# Mutating a minibinder against a DUF493 domain-containing protein

The target was a DUF493 domain-containing protein from unclassified Verrucomicrobiota.

Target sequence, possibly a single domain: MSADHHKPLVTYPCRWDYKIIGVDAGRIRVVIAAAVAEAEHTVADSNRSPAGKYCSVALTVAVRDEEHRNRIFMALRGHKDVIMVL

Starting binder: MEKEIIAYIKFLVKKQGIPKRNEDMLVDGILEFMKRNGKENISYKEIKKIVEFLIKEFKKLIQ

A model of the two together, with the target as the first chain:
């Protein structure tokens, strides 16, 4: 049995937090704008790694349902300027 | 070469003491990123920098 059988249901609509990792916060913000489209969202200031090479950008989105949440995740993750989405 | 890189990434992630499911998620994400961007020849030094940063940011997210 998968772990999904034992997890509580997420109640939609809700606010969902993403953390997007890349090398350029400005490029990441462009990717975010495209991925969220017209969805209500906020973007928080980026953090930088100690060596300054990598950054993270915090994104909160008002997601309508699981499909909407997953679609945003896949759009973020699939972009060449994004190393990873947490 | 790919096997050694995977083993190194797993080593770095494992020593950070995060839950196993999150270890597997991070390793898979890093490997996918490298494949998509043609960075299969990335240095071990660069791998270490990215892995350590990712774990730090992940820990902040789940606190």
């Amino acid at each position: 049995m998968s772990a999904d059988h034992h997890k509580p249901l997420v109640t939609y609509p809700c606010r969902w937090d993403y953390k997007i990792i890349g090398v350029d916060a400005g490029r990441i913000r462009v990717v975010i704008a495209a991925a969220v489209a017209e969805a209500e969202h906020t973007v928080a200031d980026s953090n930088r790694s100690p060596a300054g090479k990598y950054c993270s950008v915090a994104l909160t989105v008002a997601v309508r349902d699981e499909e909407h949440r997953n679609r945003i995740f896949m759009a973020l993750r699939g972009h060449k300027d994004v190393i990873m989405v947490l | 070469m790919e096997k050694e890189i995977i083993a190194y990434i797993k080593f770095l992630v494992k020593k950070q003491g995060i839950p196993k499911r999150n270890e597997d998620m991070l390793v898979d994400g890093i490997l996918e990123f490298m494949k998509r961007n043609g960075k299969e020849n990335i240095s071990y030094k660069e791998i270490k920098k990215i892995v350590e940063f990712l774990i730090k940011e992940f820990k902040k997210l789940i606190q």

All structures and binding effects below, however plausible, were computed rather than measured.

## Candidate 1: L26M

With L26M, predicted binding stayed about level with the baseline, at this point the starting design. Leu26, in the binder's second helix, rested against target Met84, and methionine kept that contact, suggesting that either hydrophobic side chain could serve. Elsewhere, binder Glu46 gained packing with target Tyr54 while binder Ile50 left target Ile83. The mutation was not kept.

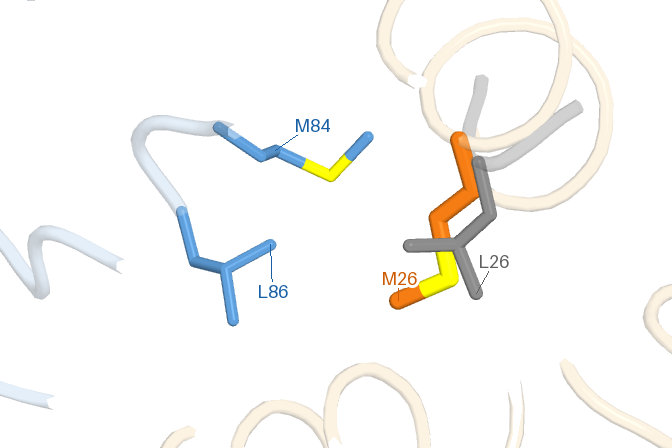
L26M beside target Met84 and Leu86, with the old side chain gray, the new one orange and target residues blue. Throughout, dashed lines are the polar contacts of just the one model drawn; the text goes by what most predictions agree on, which may be fewer bonds.

## Candidate 2: F33Q and E46D

Against the target, the F33Q/E46D form was predicted to perform worse than the baseline. Binder Phe33, in helix 2, had covered target Val82 and Ile83. Binder Glu46, in helix 3, had formed a salt bridge with target Lys53 and a hydrogen bond with target Tyr54. Polar glutamine may have suited the greasy patch poorly, or the shorter aspartate may have lacked reach, but no reliable pose emerged to check either idea.

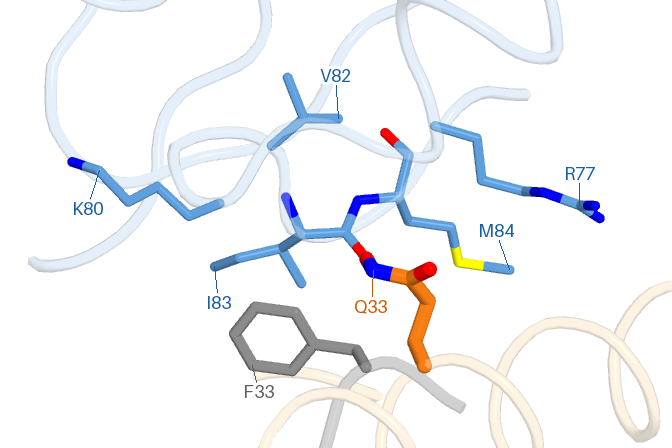
F33Q with target Arg77, Lys80, Val82, Ile83 and Met84.

## Candidate 3: N37Y and E57D

Looking at N37Y with E57D, the predicted binding verdict was strongly unfavorable. Binder Asn37, in helix 2, had only grazed target Lys80. Binder Glu57, in helix 3, had nestled among target Lys19, Ile21 and Ser56, pairing with the lysine's charge and hydrogen bonding to the serine. Shortening it by one carbon could have disrupted that arrangement, although the bulky new tyrosine was also a suspect and the complex could not be modelled confidently.

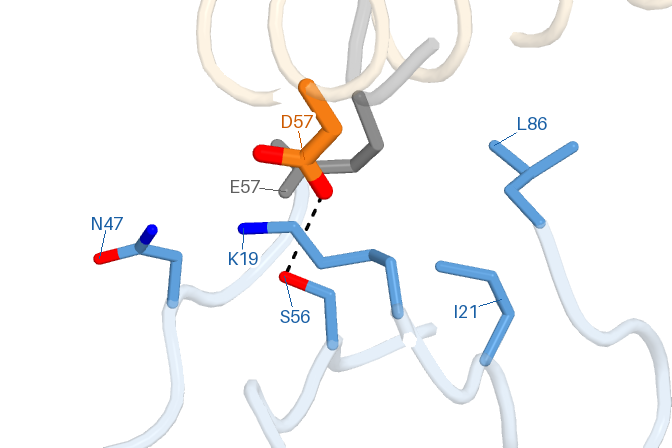
E57D among target Lys19, Ile21, Asn47, Ser56 and Leu86.

## Candidate 4: E32D and E46A

When E32D and E46A were made, the binder was predicted to bind worse. Both positions had supplied salt bridges: binder Glu32 in helix 2 to target Arg77, and binder Glu46 to target Lys53. Aspartate offered less reach, and alanine offered neither a charge nor a side-chain hydrogen bond for target Tyr54. With the pose uncertain, loss of these interactions remained an inference. The starting design stayed the baseline.

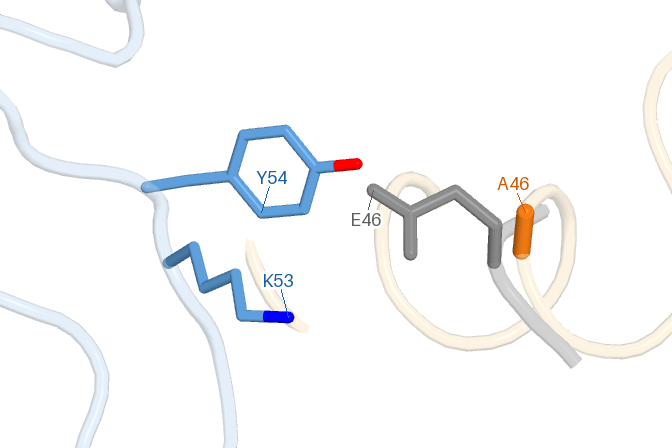
E46A near target Lys53 and Tyr54.

## Candidate 5: K60E

For predicted binding to the target, K60E was highly beneficial. Binder Lys60, near the end of helix 3, had hardly reached target Lys19 and Asn47. Glutamate formed a salt bridge with the former and a hydrogen bond with the latter, so turning a like-charge neighbor into a partner probably explained the gain.

The pose also shifted. Binder Phe33 traded target Val82 for Tyr54 and Met84, binder Asn37 settled on target Ile83, and binder Arg36 lost hydrogen bonds to the target backbone at Arg77 and His79. This candidate became the baseline.

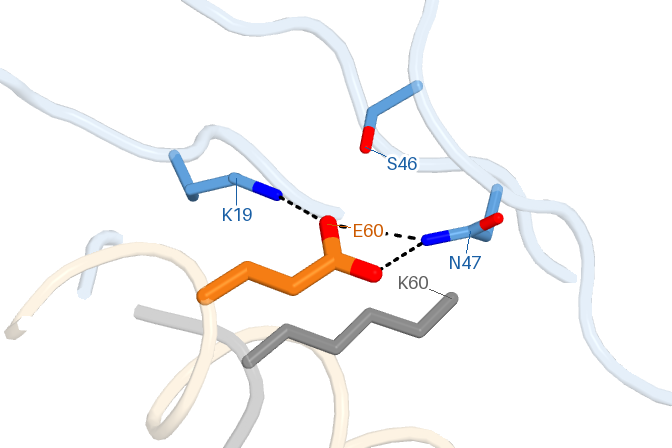
K60E with target Lys19, Ser46 and Asn47.

## Candidate 6: L26I and E32L

Following L26I and E32L, the complex was predicted to be much less stable than the new baseline. Binder Leu26 had only brushed target Leu86, whereas isoleucine packed against target Met84. Binder position 32 had no consistent partner before or after. Elsewhere, binder Glu46 regained its bridge to target Lys53, but binder Phe33 and Asn37 lost target Met84 and Ile83, respectively. These mixed changes did not clearly explain so large a drop.

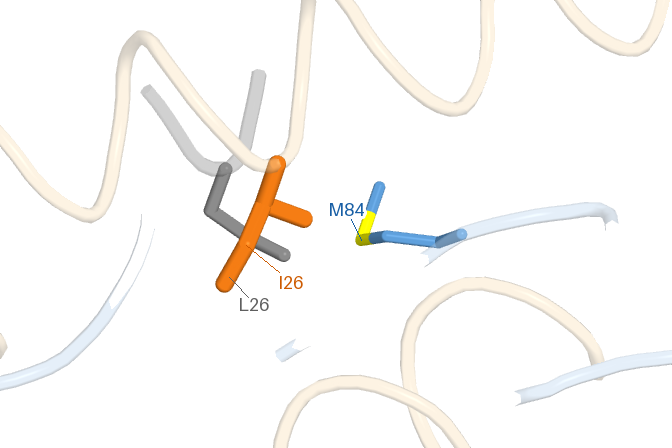
L26I beside target Met84, with the old binder overlaid on the new pose.

## Candidate 7: F53E and F58Y

With F53E and F58Y, both in helix 3, predicted binding deteriorated sharply relative to the baseline. Binder Phe53 had lain across target Ile21, Asn47 to Ser49, and Tyr54 to Ser56, while binder Phe58 had met target Leu86. Replacing a well-packed ring with a charge was plausibly costly, as was adding a hydroxyl beside a leucine. There was no dependable pose, and the two effects could not be separated.

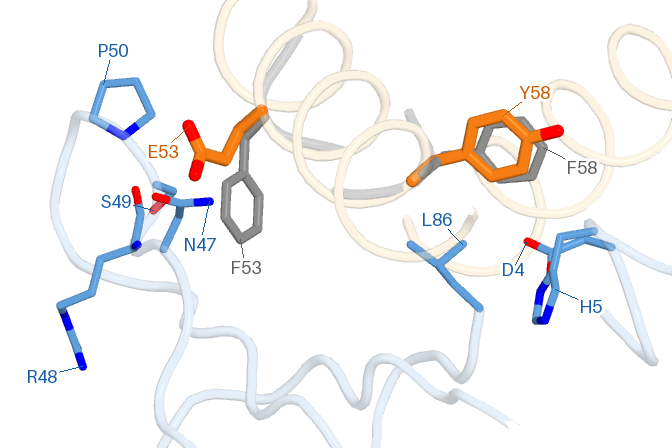
F53E and F58Y overlaid on the earlier pose, with target residues including Asn47, Arg48, Ser49 and Leu86.

## Candidate 8: F33M and R36K

Against the target, the F33M/R36K form performed far worse than the baseline in the prediction. Binder Met33 retained target Ile83 and Met84 but lost the ring's contact with target Tyr54. Binder Arg36, a helical turn away, had hydrogen bonded to the backbone of target Ile83, whereas lysine merely skimmed target Val82. Binder Glu57 and Phe58 also lost target Ser46 and Leu86, respectively, suggesting that mild substitutions in helix 2 had loosened helix 3.

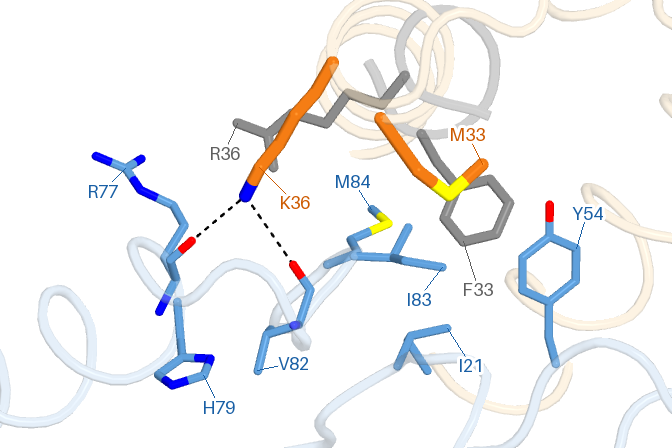
F33M and R36K with target residues including Tyr54, Val82, Ile83 and Met84.

## Candidate 9: F33Y and E57S

Looking at F33Y with E57S, the computed binding verdict was heavily unfavorable. Binder Tyr33 held target Ile83 but gave up Tyr54 and Met84. Binder Glu57 had bridged to target Lys19 and hydrogen bonded to target Ser46, Asn47 and Ser56, while serine made only glancing contacts. A short, neutral side chain probably could not sustain that network, though the tyrosine may have shared the blame.

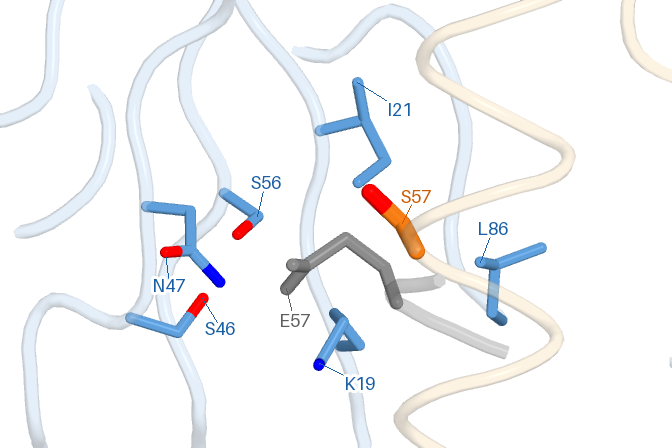
E57S among target Lys19, Ile21, Ser46, Asn47, Ser56 and Leu86.

## Candidate 10: R21W and K49Y

When R21W and K49Y were made, the binder was expected to bind far worse. Binder Arg21, in helix 2, had touched target His6, but tryptophan found no stable partner. In helix 3, binder Lys49 had contacted target Pro50, and tyrosine spread over target Ser49, Pro50, Ala51, Lys53 and Tyr54, adding hydrogen bonds. Meanwhile, binder Phe33 lost target Tyr54 and Met84, and binder Asn37 lost target Ile83. The extra loop contacts may have come at the expense of more valuable hydrophobic packing.

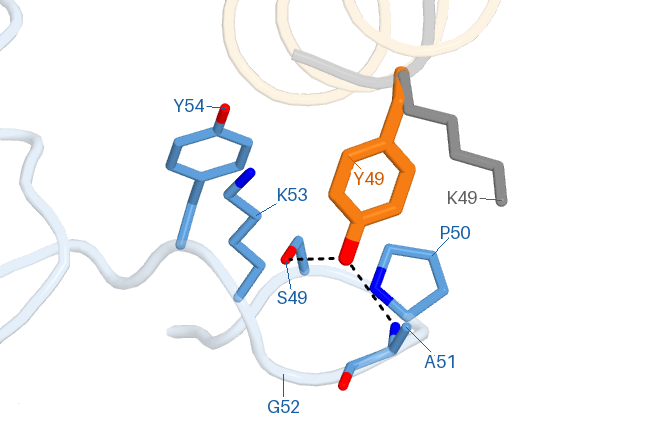
K49Y along target Ser49 to Tyr54, with the old binder overlaid on the new pose.

## Candidate 11: L26P and E57R

For predicted binding, L26P with E57R was severely detrimental. Binder Leu26 had scarcely touched target Leu86, but proline, lacking a backbone amide hydrogen, could have broken helix 2. Arginine at binder position 57 put a positive charge where glutamate had paired with target Lys19. Either could have done the damage, and no trustworthy pose was obtained. The baseline still carried only K60E.

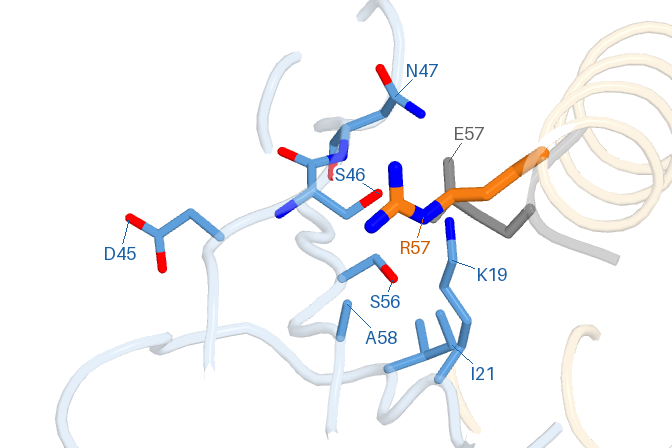
E57R overlaid on the earlier pose, with target residues including Lys19, Ser46, Asn47 and Ser56.

## Candidate 12: M25Y and N37A

Following M25Y and N37A, both in helix 2, the modelled complex was more stable. Binder Met25 had contacted target Met1, whereas tyrosine lay against target His5. Binder Ala37 met target Tyr54 in place of asparagine's contact with target Ile83, which binder Arg36 now packed against.

Ring-to-ring packing and alanine's preference for helices were both plausible contributors, but neither mutation was tested alone. The gain came even though binder Phe53 left target Ile21 and binder Lys39 approached the like-charged target Lys53. Both mutations joined K60E in the baseline.

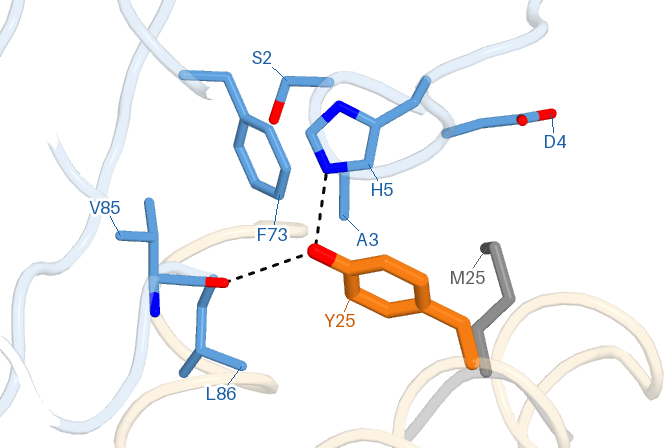
M25Y with target Ser2 to His5, Phe73, Val85 and Leu86.

## Candidate 13: R36K

With R36K alone, predicted binding remained essentially unchanged. Like arginine, binder Lys36 leaned on target Ile83 and hydrogen bonded to the target backbone at Arg77 and Val82, and it added a similar bond at His79. Either long, positive donor apparently suited these carbonyls. That cast suspicion on F33M in candidate 8, although the baseline had changed since then. Arginine was retained.

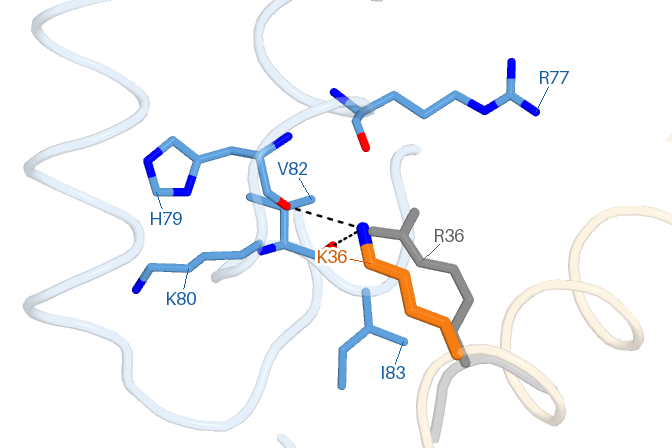
R36K beside target Arg77, His79, Lys80, Val82 and Ile83.

## Candidate 14: G29K and R36W

Against the target, the G29K/R36W form was predicted to perform far worse than the baseline. Binder Gly29, in helix 2, had sat just within reach of target Met84, and lysine made no lasting contact. Binder Trp36 abandoned arginine's backbone partners for target Ile21, Asn47 to Pro50, and Tyr54 to Ser56, roughly where binder Phe53 had been. These extensive contacts belonged to a different pose, perhaps because the larger side chains did not fit the original one.

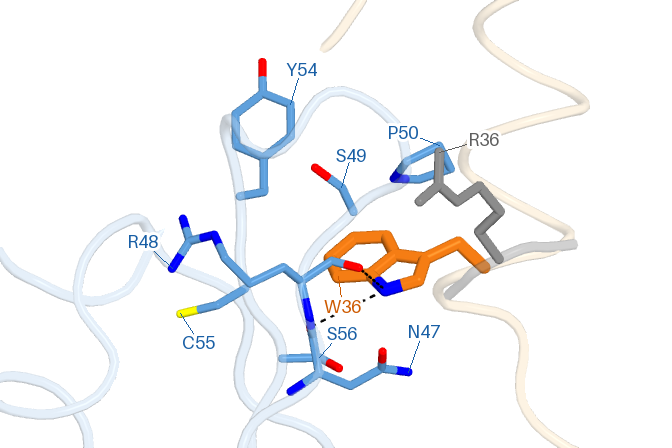
R36W with target Asn47 to Pro50 and Tyr54 to Ser56, with the old binder overlaid on the new pose.

## Candidate 15: K39E and I50T

Looking at K39E with I50T, the predicted binding verdict was neutral. In a binder loop, Glu39 replaced the like-charge approach to target Lys53 with a salt bridge, and both packed against and hydrogen bonded to target Tyr54. In helix 3, however, binder Thr50 kept little of isoleucine's contact with that tyrosine, and binder Phe53 lost it too. Better charge pairing may have offset poorer packing. Neither mutation was carried forward.

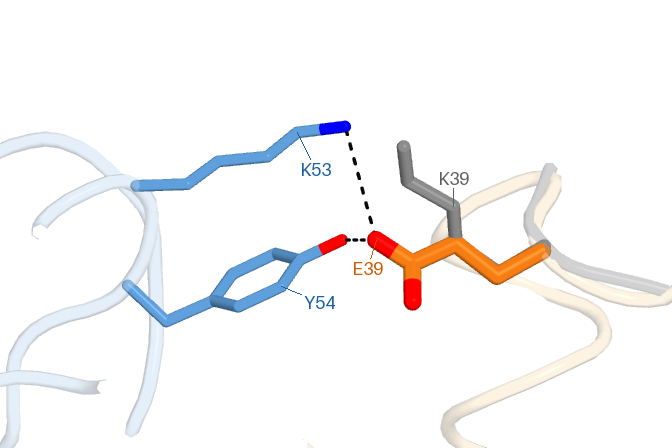
K39E near target Lys53 and Tyr54.

## Candidate 16: F53L

When F53L was made, the binder was predicted to bind much worse. Leucine touched the same target residues as phenylalanine: Asn47, Arg48, Ser49 and Tyr54. Elsewhere, hydrogen bonds to target Asn47 appeared, but binder Arg36, Ala37 and Phe58 lost packing with target Ile83, Tyr54 and Leu86, respectively. The local contacts did not explain the loss; the broad, flat ring may have helped seat both helices.

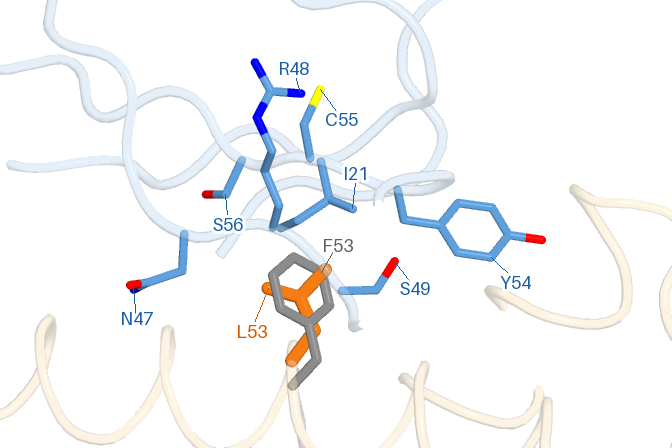
F53L among target Ile21, Asn47 to Ser49, and Tyr54 to Ser56.

## Candidate 17: K49E and E60Q

For predicted binding to the target, K49E with E60Q was detrimental. Binder position 49 stayed at the fringe of target Pro50, with glutamate also grazing target Ala51. Binder Gln60 hydrogen bonded to target Lys19 and Asn47 but lacked glutamate's salt bridge, and binder Lys56 slipped off target Asn47. Together with candidate 5, this suggested that the negative charge at position 60 mattered, though K49E could have contributed.

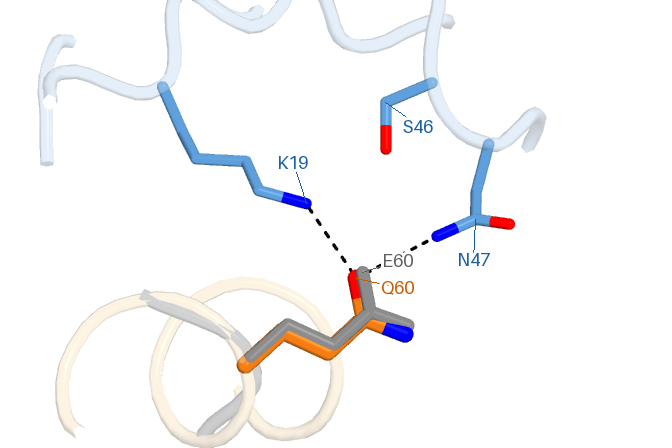
E60Q with target Lys19, Ser46 and Asn47.

## The final design and what this target wanted

The best design was candidate 12, carrying M25Y, N37A and K60E. It was predicted to bind far better than the start, with a confidently modelled interface.

Final sequence: MEKEIIAYIKFLVKKQGIPKRNEDYLVDGILEFMKRAGKENISYKEIKKIVEFLIKEFKELIQ

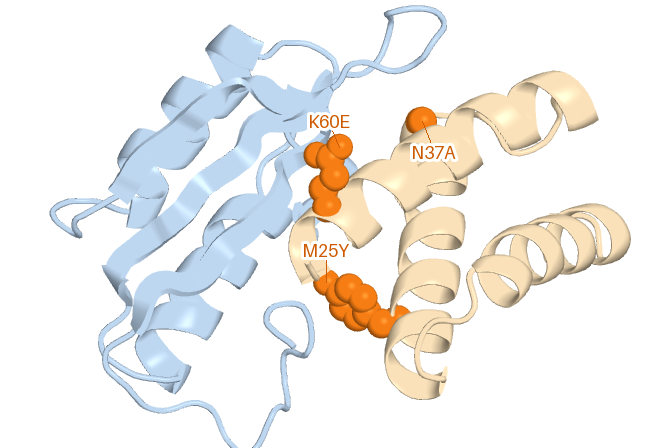
The final complex, with the target pale blue, the binder pale orange and the side chains changed from the start as orange spheres.

The predictions favored glutamates at binder positions 57 and 60, both pairing with target Lys19 and hydrogen bonding to the strand around target Asn47. They also favored phenylalanine at position 53, against target Asn47 to Ser49 and Tyr54. Single mutations supported the choices at 53 and 60, while the case for 57 rested on paired changes.

Hydrophobic packing completed the modelled core: binder Phe33 on target Tyr54, Ile83 and Met84, binder Leu54 on target Ile21 and Met84, and binder Phe58 and Leu61 on target Leu86, though positions 54 and 61 were never varied. Binder Tyr25 and Ala37 were favored as a pair, and position 36 accepted arginine or lysine as a donor to the target backbone.

The predictions disfavored candidates that shortened binder Glu57 or reversed its charge, neutralized Glu60, replaced Phe33 or Phe53, put proline in helix 2, or added bulk at positions 29 and 36 together. Large aromatics that gained contacts while the established packing came apart brought no predicted advantage.